How does a small helical protein grip a surface where oily side chains lie among charged groups and exposed backbone? Covering the oily parts is favorable, but a polar group stripped of water usually needs a new partner. That is the problem posed by this target, a SUF system NifU family Fe-S cluster assembly protein from a candidate division KSB1 bacterium. All structures here are modeled, so read every effect on binding as a prediction, not a measurement.

Target sequence: MDLDDLYQEIILEHYKEPKNQGTVADANVHVEGRNPFCGDEIKLTMLVQEGIVQDIKFTGSGCAISQSSASVMTEHIKGKRVEEVKKLFEEFGHLVRGEEHMHEQIDDMDELSAFQGVSAFPTRVKCAMLAWNAMKEGIEKELERYAE

Starting binder, a 73-residue miniprotein: QNFFYRLLFLGSGDDEEYEERLAKLEEIDRLFDELMRLANEEERREIRERFYETDGDMDEMMEYLREELRERR

Structure prediction before any mutation:
């Protein structure tokens, strides 16, 4: 199986059988995002405690890219420190935007690499980033609430 | 080649609404790519920020991209 076939399979599998779908019962973060180009919707719930994303789940509707990106994202950030999550957010953003000098690998890219072909389609970058932007917003709101 | 492209649009709606949306998305991609070829490095950074980081529907984005192109053509 060549690399492009593997990437396509990863996206299709996460679209058809998304991971971490649902609602976190004891969530302290609730956030949603919508892609104005096509109406994709993502709702995230997270339990963020002591600087760690303890649990995360999503619900949503939309294209395969937005839904599979959310599924893969939740697998990669569950259990991680907020600092690591912010770094991963930046690296994934660089990957899908095709930014050459910022394509440094980090240890946990794994299935996230399947989205690199999105960079050829600027409008699809917004789909790939939808869940990630919502996640970042939710974490930032929780950090602001705590500091208040 | 076309498989990845078709994957990008899977799950996007019914046939007629989907085709209209697809046409606008393709036009926006085309306009964006042309603008990136004409813009200098600083302008590309500003345009990417507006494109990826702001709200706006497809019609608003197309109007923005067309105006930027008019300034450079």
């Amino acid at each position: 199986m060549d690399l492009d076939d593997l990437y396509q399979e990863i996206i299709l599998e996460h679209y058809k059988e998304p991971k971490n779908q649902g609602t976190v019962a004891d969530a302290n973060v609730h956030v949603e995002g919508r892609n104005p180009f096509c109406g994709d919707e993502i709702k995230l719930t997270m339990l963020v405690q002591e600087g760690i994303v303890q649990d995360i789940k999503f619900t949503g509707s939309g294209c395969a890219i937005s839904q599979s990106s959310a599924s893969v994202m939740t697998e990669h950030i569950k259990g991680k420190r907020v600092e690591e999550v912010k770094k991963l957010f930046e690296e994934f953003g660089h990957l899908v935007r095709g930014e050459e000098h910022m394509h440094e690998q980090i240890d946990d890219m794994d299935e996230l690499s399947a989205f690199q072909g999105v960079s050829a389609f600027p409008t699809r970058v917004k789909c790939a980033m939808l869940a990630w932007n919502a996640m970042k917003e939710g974490i930032e709101k929780e950090l602001e609430r705590y500091a208040e | 080649q076309n498989f990845f492209y078709r994957l990008l649009f899977l799950g996007s709606g019914d046939d007629e609404e989907y085709e209209e949306r697809l046409a606008k998305l393709e036009e926006i991609d085309r306009l964006f790519d042309e603008l990136m070829r004409l813009a200098n490095e600083e302008e590309r950074r500003e345009i990417r920020e507006r494109f990826y980081e702001t709200d706006g529907d497809m019609d608003e984005m197309m109007e923005y991209l067309r105006e930027e192109l008019r300034e450079r053509r």

Each mutant is made from the running best and compared with it. Swaps always refer to the binder.

Q: How do L8Y in helix 1 and R48M and F51Y in helix 3 fare together?

A: The mutant comes out far behind in the prediction, with no reliable placement on the target. Originally, Leu8 rests on the target's Ile65 and Phe121, Arg48 hydrogen-bonds to the backbone of its Arg97, and Phe51 covers its Pro122 and Thr123. Methionine cannot replace arginine's bond, and both tyrosines bring hydroxyls to accommodate, but no single swap can be blamed.

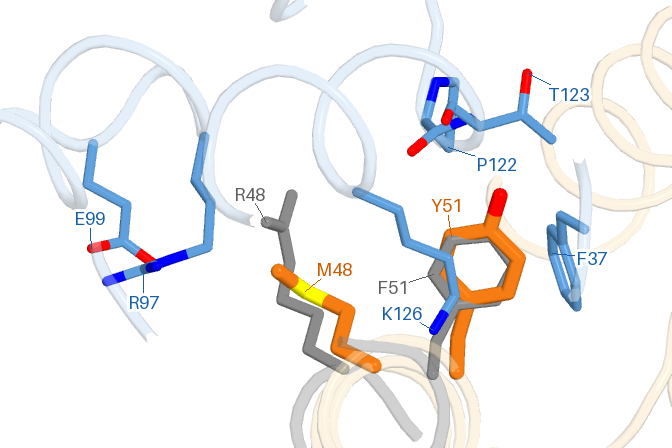
F51Y and R48M near the target's Arg97, Pro122 and Thr123, with old side chains gray, new ones orange and target residues blue. Only one of the repeated predictions is pictured each time, with dashes for its possible hydrogen bonds; the text counts only contacts that most of the models share.

Q: What happens with Y5R in helix 1 and R21D in helix 2?

A: The prediction is about level. Tyr5 lies against the target's Phe121, which arginine only grazes, and Asp21 gives up Arg21's contact with the target's Cys38. Neither original contact appears essential.

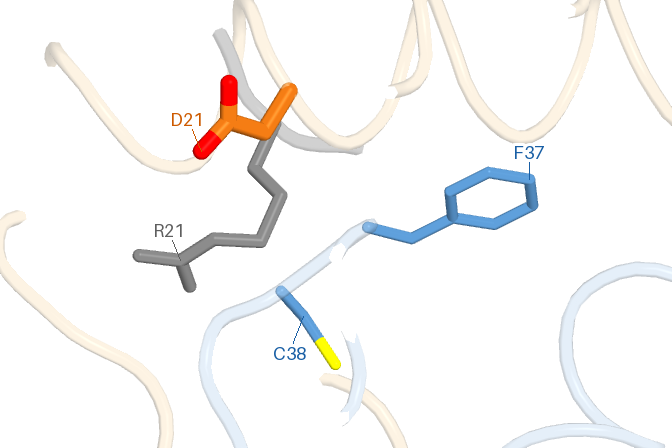
R21D beside the target's Phe37 and Cys38.

Q: What about R21F, L25T and I28T, all in helix 2?

A: This mutant roughly ties the running best. Phe21 keeps the target's Cys38 and reaches its Arg124. Both threonines still meet the target's Thr123, although position 25 trades the target's Phe37 for Arg124. Smaller, more polar side chains seem acceptable here, at least in this combination.

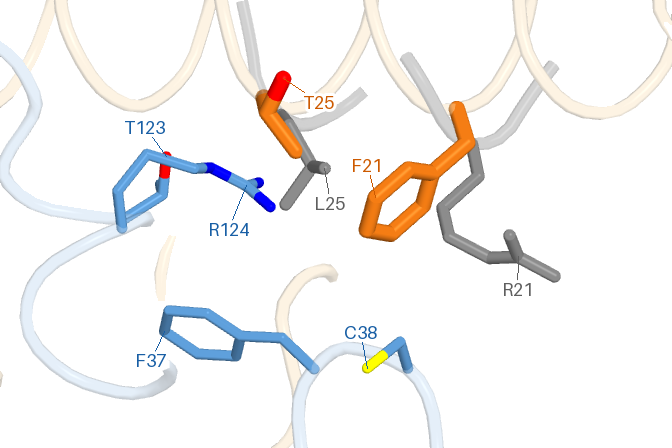
L25T and R21F with the target's Phe37, Cys38, Thr123 and Arg124.

Q: Where does combining L25A with F51V lead?

A: It lands far behind in the prediction, and the model cannot settle on a pose. Leu25 and Phe51 both contact the target's Thr123, so shrinking them may leave a gap. The earlier tolerance of Thr25 casts more suspicion on losing the ring at 51, without proving it.

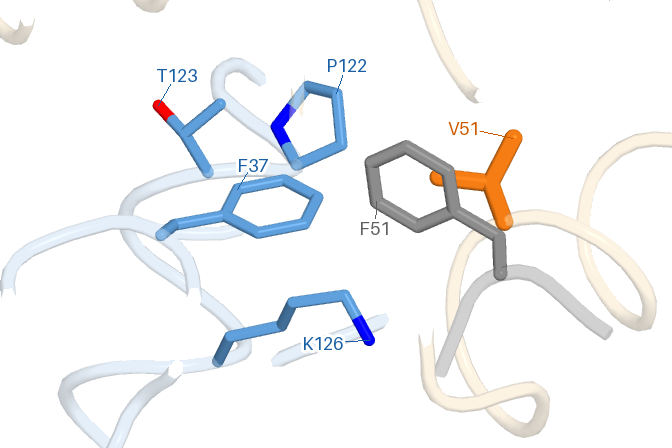
F51V near the target's Phe37, Pro122, Thr123 and Lys126.

Q: How does helix 1 respond to F4D and L7V?

A: Little changes in the prediction. Val7 keeps leucine's contacts with the target's Gln8, Ile11 and Leu12. Asp4 leaves the target's Gly117 and Val118, where Phe4 sits, for its Gln8. The phenyl ring apparently contributes little there.

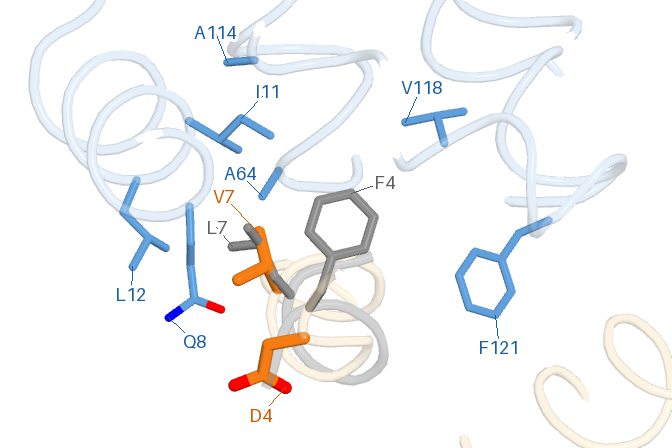
L7V and F4D with the target's Gln8, Ile11, Leu12 and Val118.

Q: What does D29V, in helix 2, do alone?

A: It puts the mutant far behind in the prediction, without a dependable pose. Asp29 nestles against the target's Phe121, Pro122 and Thr123, hydrogen-bonding to both the backbone and the side chain of Thr123. Valine can accept neither bond, so it probably leaves those polar groups covered but unpaired.

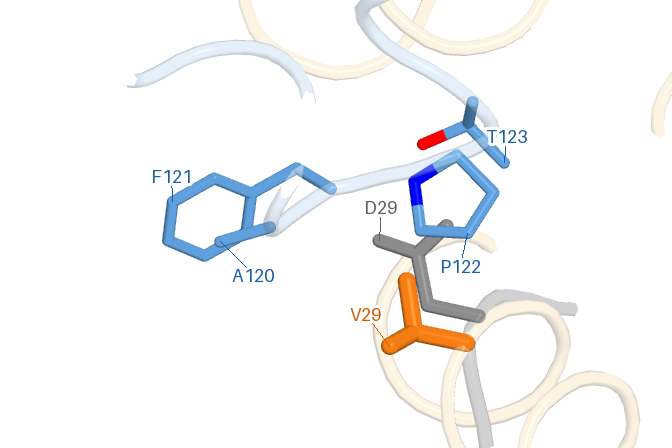
D29V laid onto the earlier design's pose, by the target's Phe121, Pro122 and Thr123.

Q: And D29L, paired with L10W in the loop after helix 1?

A: The prediction places this pair far behind, with its position unresolved. Leu10 touches the target's Tyr15 and Ala64, where tryptophan might be too bulky. However, leucine at 29 lacks aspartate's hydrogen bonding just as valine does, which could explain the result by itself.

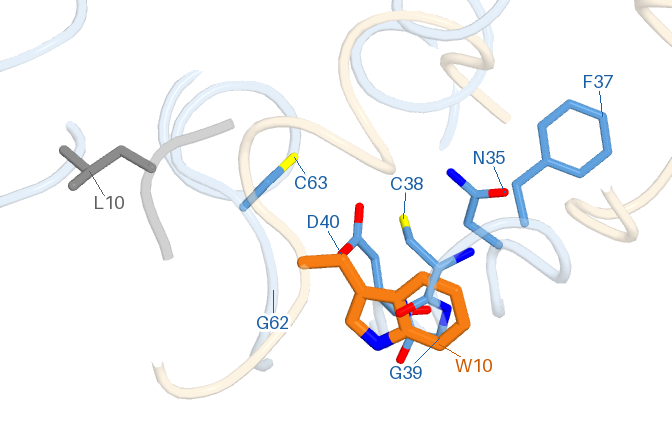
L10W laid onto the earlier design's pose, near the target's Phe37, Cys38 and Cys63.

Q: How do F3I and F9L, in helix 1, fare with D29Q?

A: Together they fall far behind in the prediction, and no trustworthy complex emerges. The swaps remove the rings that meet the target's Gln8 and Arg124, respectively. Glutamine at 29 can hydrogen-bond, but it is longer than aspartate and uncharged, so it may suit the target's Thr123 poorly. These effects cannot be separated.

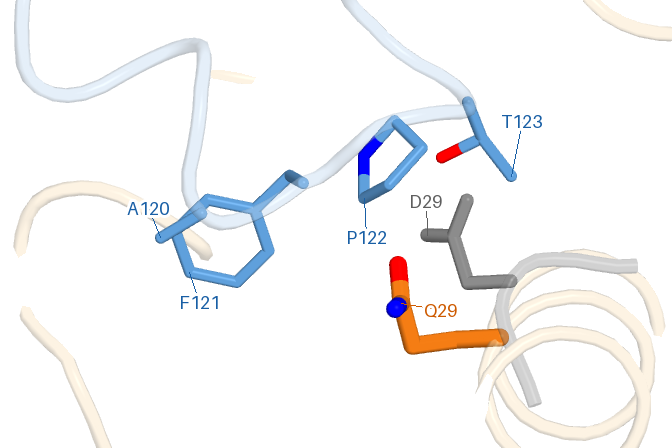
D29Q with the target's Phe121, Pro122 and Thr123.

Q: What follows from F4Q and L10F?

A: The mutant stays about even in the prediction. Gln4, like Asp4, moves to the target's Gln8. Phe10 only brushes the target's Tyr15 and loses the backbone hydrogen bond to its Ala64, but the binder's Leu8 now makes such a bond, perhaps compensating.

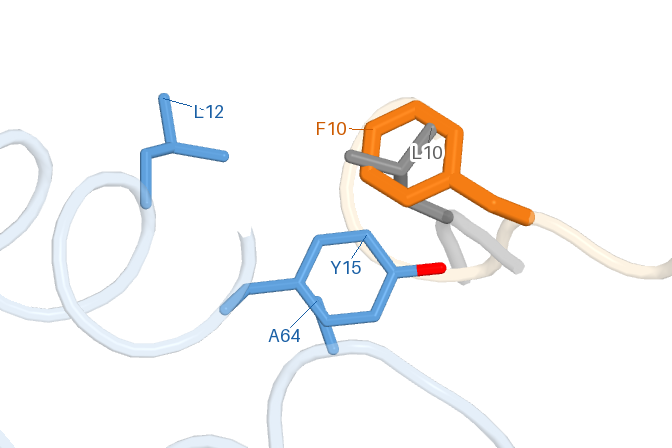
L10F beside the target's Leu12, Tyr15 and Ala64.

Q: What is the effect of F4W alone?

A: It comes out ahead in the prediction and becomes the running best. Phe4 reaches only the target's Gly117 and Val118. Trp4 keeps these, spreads onto Ile11, Ile65, Phe115 and Phe121, and hydrogen-bonds to the Gly117 backbone. The larger indole seems to fill a hydrophobic hollow that phenylalanine underuses, while its NH offers a donor that phenylalanine lacks. The binder's Leu8, meanwhile, loses contact with the target's Ile65 and Phe121.

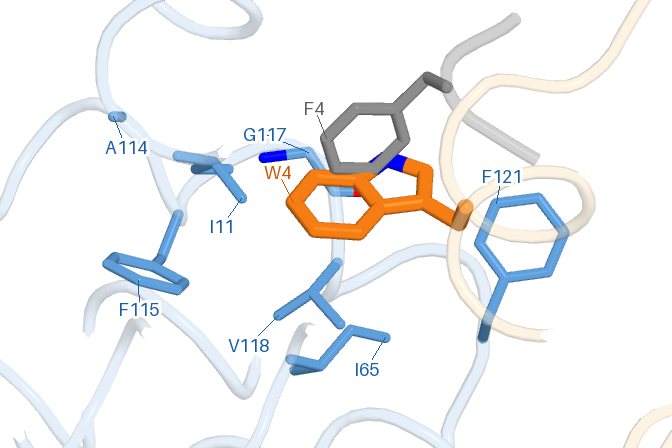
F4W among the target's Ile11, Ile65, Phe115, Gly117, Val118 and Phe121.

Q: With Trp4 in place, how do F3Y and D29E fare?

A: They come out far behind in the prediction, with no convincing pose. Phe3 now lies on the target's Gln8, Ile11 and Leu12, a partly oily patch that may disfavor a hydroxyl. Glutamate keeps Asp29's charge, but its extra carbon may misalign the bonds to the target's Thr123. Either swap could be responsible.

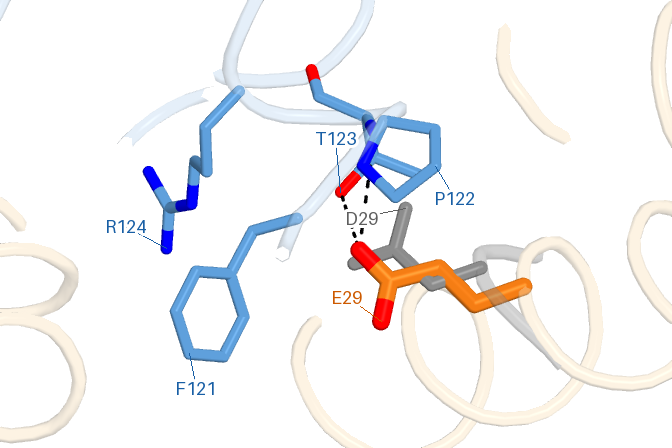
D29E near the target's Phe121, Pro122, Thr123 and Arg124.

Q: What do W4T and L8D do together?

A: This mutant trails in the prediction. Thr4 gives up tryptophan's packing and hydrogen bond and merely skims the target's Gln8. Leu8 is already marginal, and Asp8 finds no steady partner. The binder shifts, bringing its Tyr5 onto the target's Ile11, Ile65 and Gly117, evidently an incomplete substitute. Losing the indole is the likelier cause.

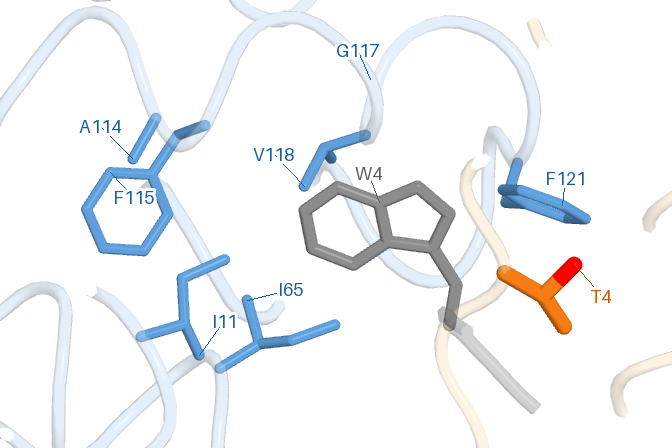
W4T with the target's Ile11, Ile65, Phe115, Gly117 and Phe121.

Q: How does L8Y fare alongside F51E?

A: The prediction leaves it far behind, with the binder's placement uncertain. Leu8 only grazes the target, whereas Phe51 lies across its Pro122, Thr123 and Lys126. Despite that lysine, a carboxylate is probably a poor replacement for a ring on this surface. A cost from Tyr8 cannot be excluded.

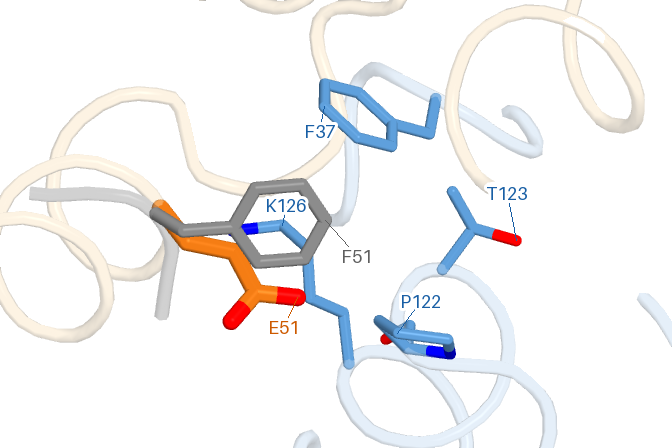
F51E laid onto the earlier design's pose, by the target's Phe37, Pro122, Thr123 and Lys126.

Q: What happens when helix 2 takes R21E and D33H?

A: The pair moves ahead in the prediction, and both swaps are carried forward. Asp33 hardly reaches the target's Pro122, but His33 rests on Pro122 and Ala120 and hydrogen-bonds to the Ala120 backbone. Glu21 loses arginine's bond to the backbone of the target's Cys38 and only just touches that residue. The new contacts point toward histidine, though neither swap is tested alone.

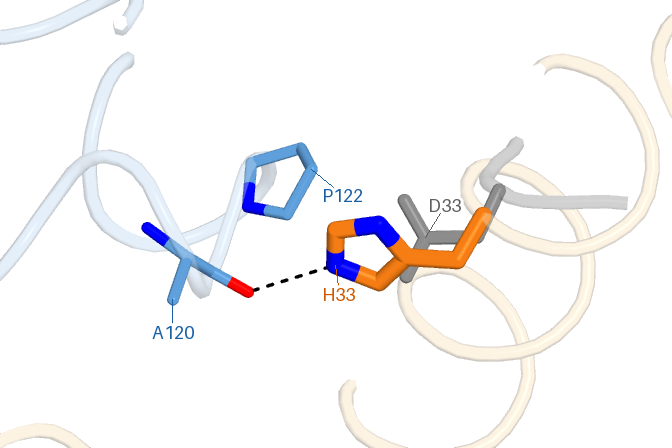
D33H beside the target's Ala120 and Pro122.

Q: What about the loop swaps Q1P, T54G and G56D?

A: They come out ahead in the prediction, and all three join the running best. Position 1 has no steady target contact before or after, while 54 and 56 stay at the fringe, near the target's Pro36, Phe37 and Lys126. The binder's Arg48 regains its bond to the backbone of the target's Arg97. Altered loop geometry might help, but the contacts do not clearly explain the gain.

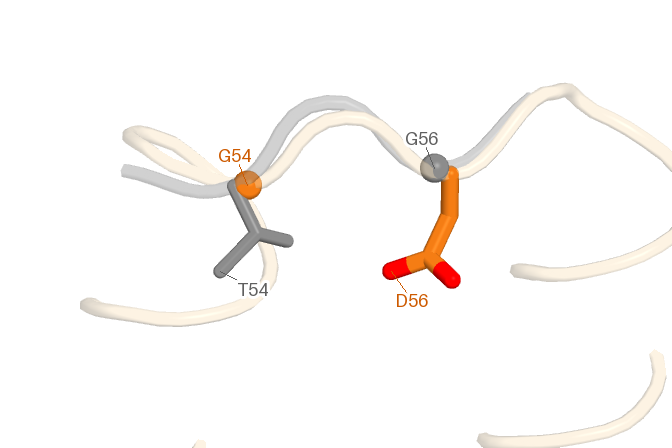
G56D and T54G, with no target residue close enough to be drawn.

Q: Where do L25R and the loop swap D57E leave the design?

A: They leave it behind in the prediction. Arg25 keeps leucine's contact with the target's Thr123 and adds a bond to its backbone, but brings a positive charge close to the target's Arg124. Repulsion may outweigh the new bond. Glu57, like Asp57, only brushes the target's Pro36 and Phe37.

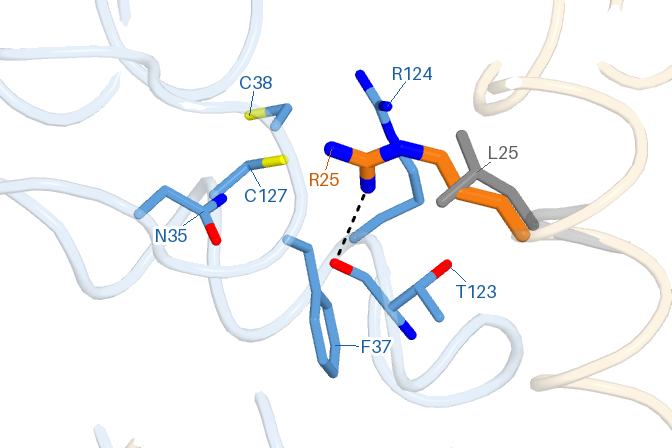
L25R near the target's Phe37, Thr123 and Arg124.

Q: How do F3I and F51V fare as a pair?

A: The mutant drops far behind in the prediction. Ile3 retains the target's Gln8 but loses Ile11 and Leu12, which the binder's Leu7 picks up. Val51 keeps the backbone bond to the target's Lys126 but none of the ring's packing on Phe37, Pro122, Thr123 or Lys126. Being hydrophobic seems insufficient without reach, though the loss cannot be divided between the swaps.

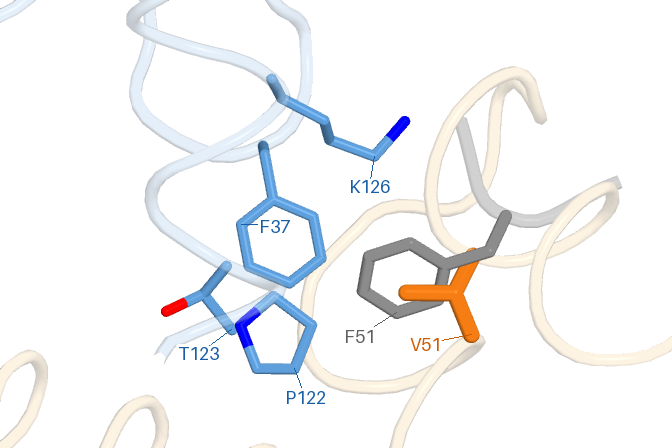
F51V with the target's Phe37, Pro122, Thr123 and Lys126.

Q: What comes of F3Y with F32E in helix 2?

A: This combination sits far behind in the prediction. Tyr3 hydrogen-bonds to the target's Asp4 and keeps Gln8, but leaves Ile11 and Leu12. Glu32 still meets the target's Pro122, now with a charged side chain where Phe32 offers a nonpolar face. Both changes plausibly sacrifice hydrophobic burial.

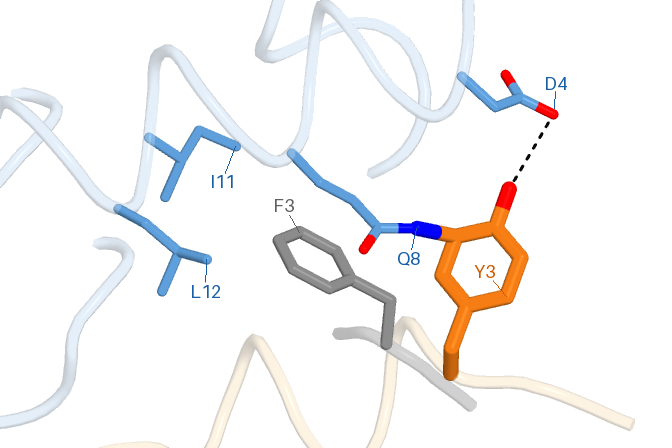
F3Y with the target's Asp4, Gln8, Ile11 and Leu12.

Q: What does L10I do alone?

A: The prediction is essentially unchanged, so Leu10 stays. Both isomers rest on the target's Tyr15, suggesting that this contact is insensitive to where the side chain branches.

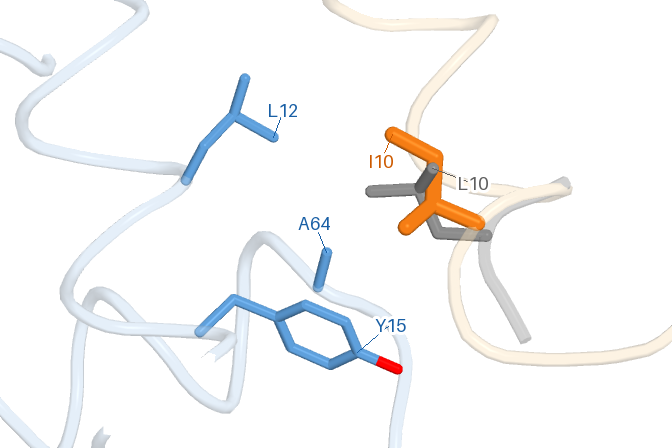
L10I beside the target's Leu12, Tyr15 and Ala64.

The overall best carries Q1P, F4W, R21E, D33H, T54G and G56D. It comes out far ahead of the starting binder in the prediction, with a confidently modeled interface.

Final sequence: PNFWYRLLFLGSGDDEEYEEELAKLEEIDRLFHELMRLANEEERREIRERFYEGDDDMDEMMEYLREELRERR

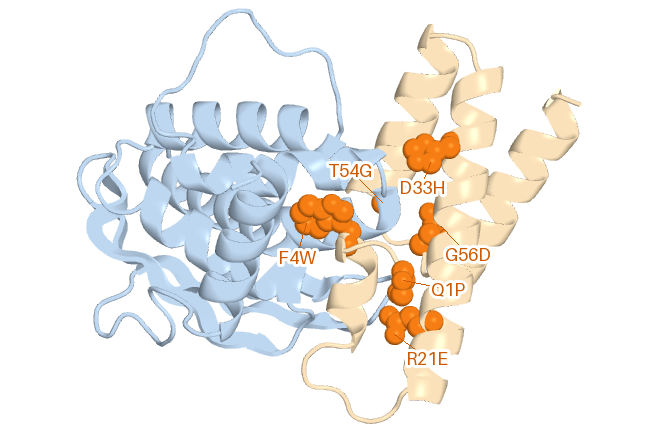
The whole final complex, with the target pale blue, the binder pale orange and the side chains that differ from the start as orange spheres.

What, then, does this target want? The predictions favor tryptophan at binder position 4, to fill the hollow around the target's Ile11, Ile65 and Phe115 and bond to its Gly117 backbone. They also favor aspartate at 29, paired with the target's Thr123. These two positions have the clearest evidence, each from a lone swap.

Around them, the predictions favor phenylalanine at binder position 3 on the target's Ile11 and Leu12, at 32 on its Pro122, and at 51 across its Phe37, Pro122 and Thr123. Histidine at 33 suits the backbone of the target's Ala120. These preferences rest on combined swaps and are less certain. Binder positions 5, 7, 10, 21 and 28 tolerate some change.

The modeled results argue against replacing the binder's Asp29, even with similar side chains, against shrinking its contacting phenylalanines at 3, 32 and 51 or making them polar, and probably against a positive charge at 25, beside the target's Arg124.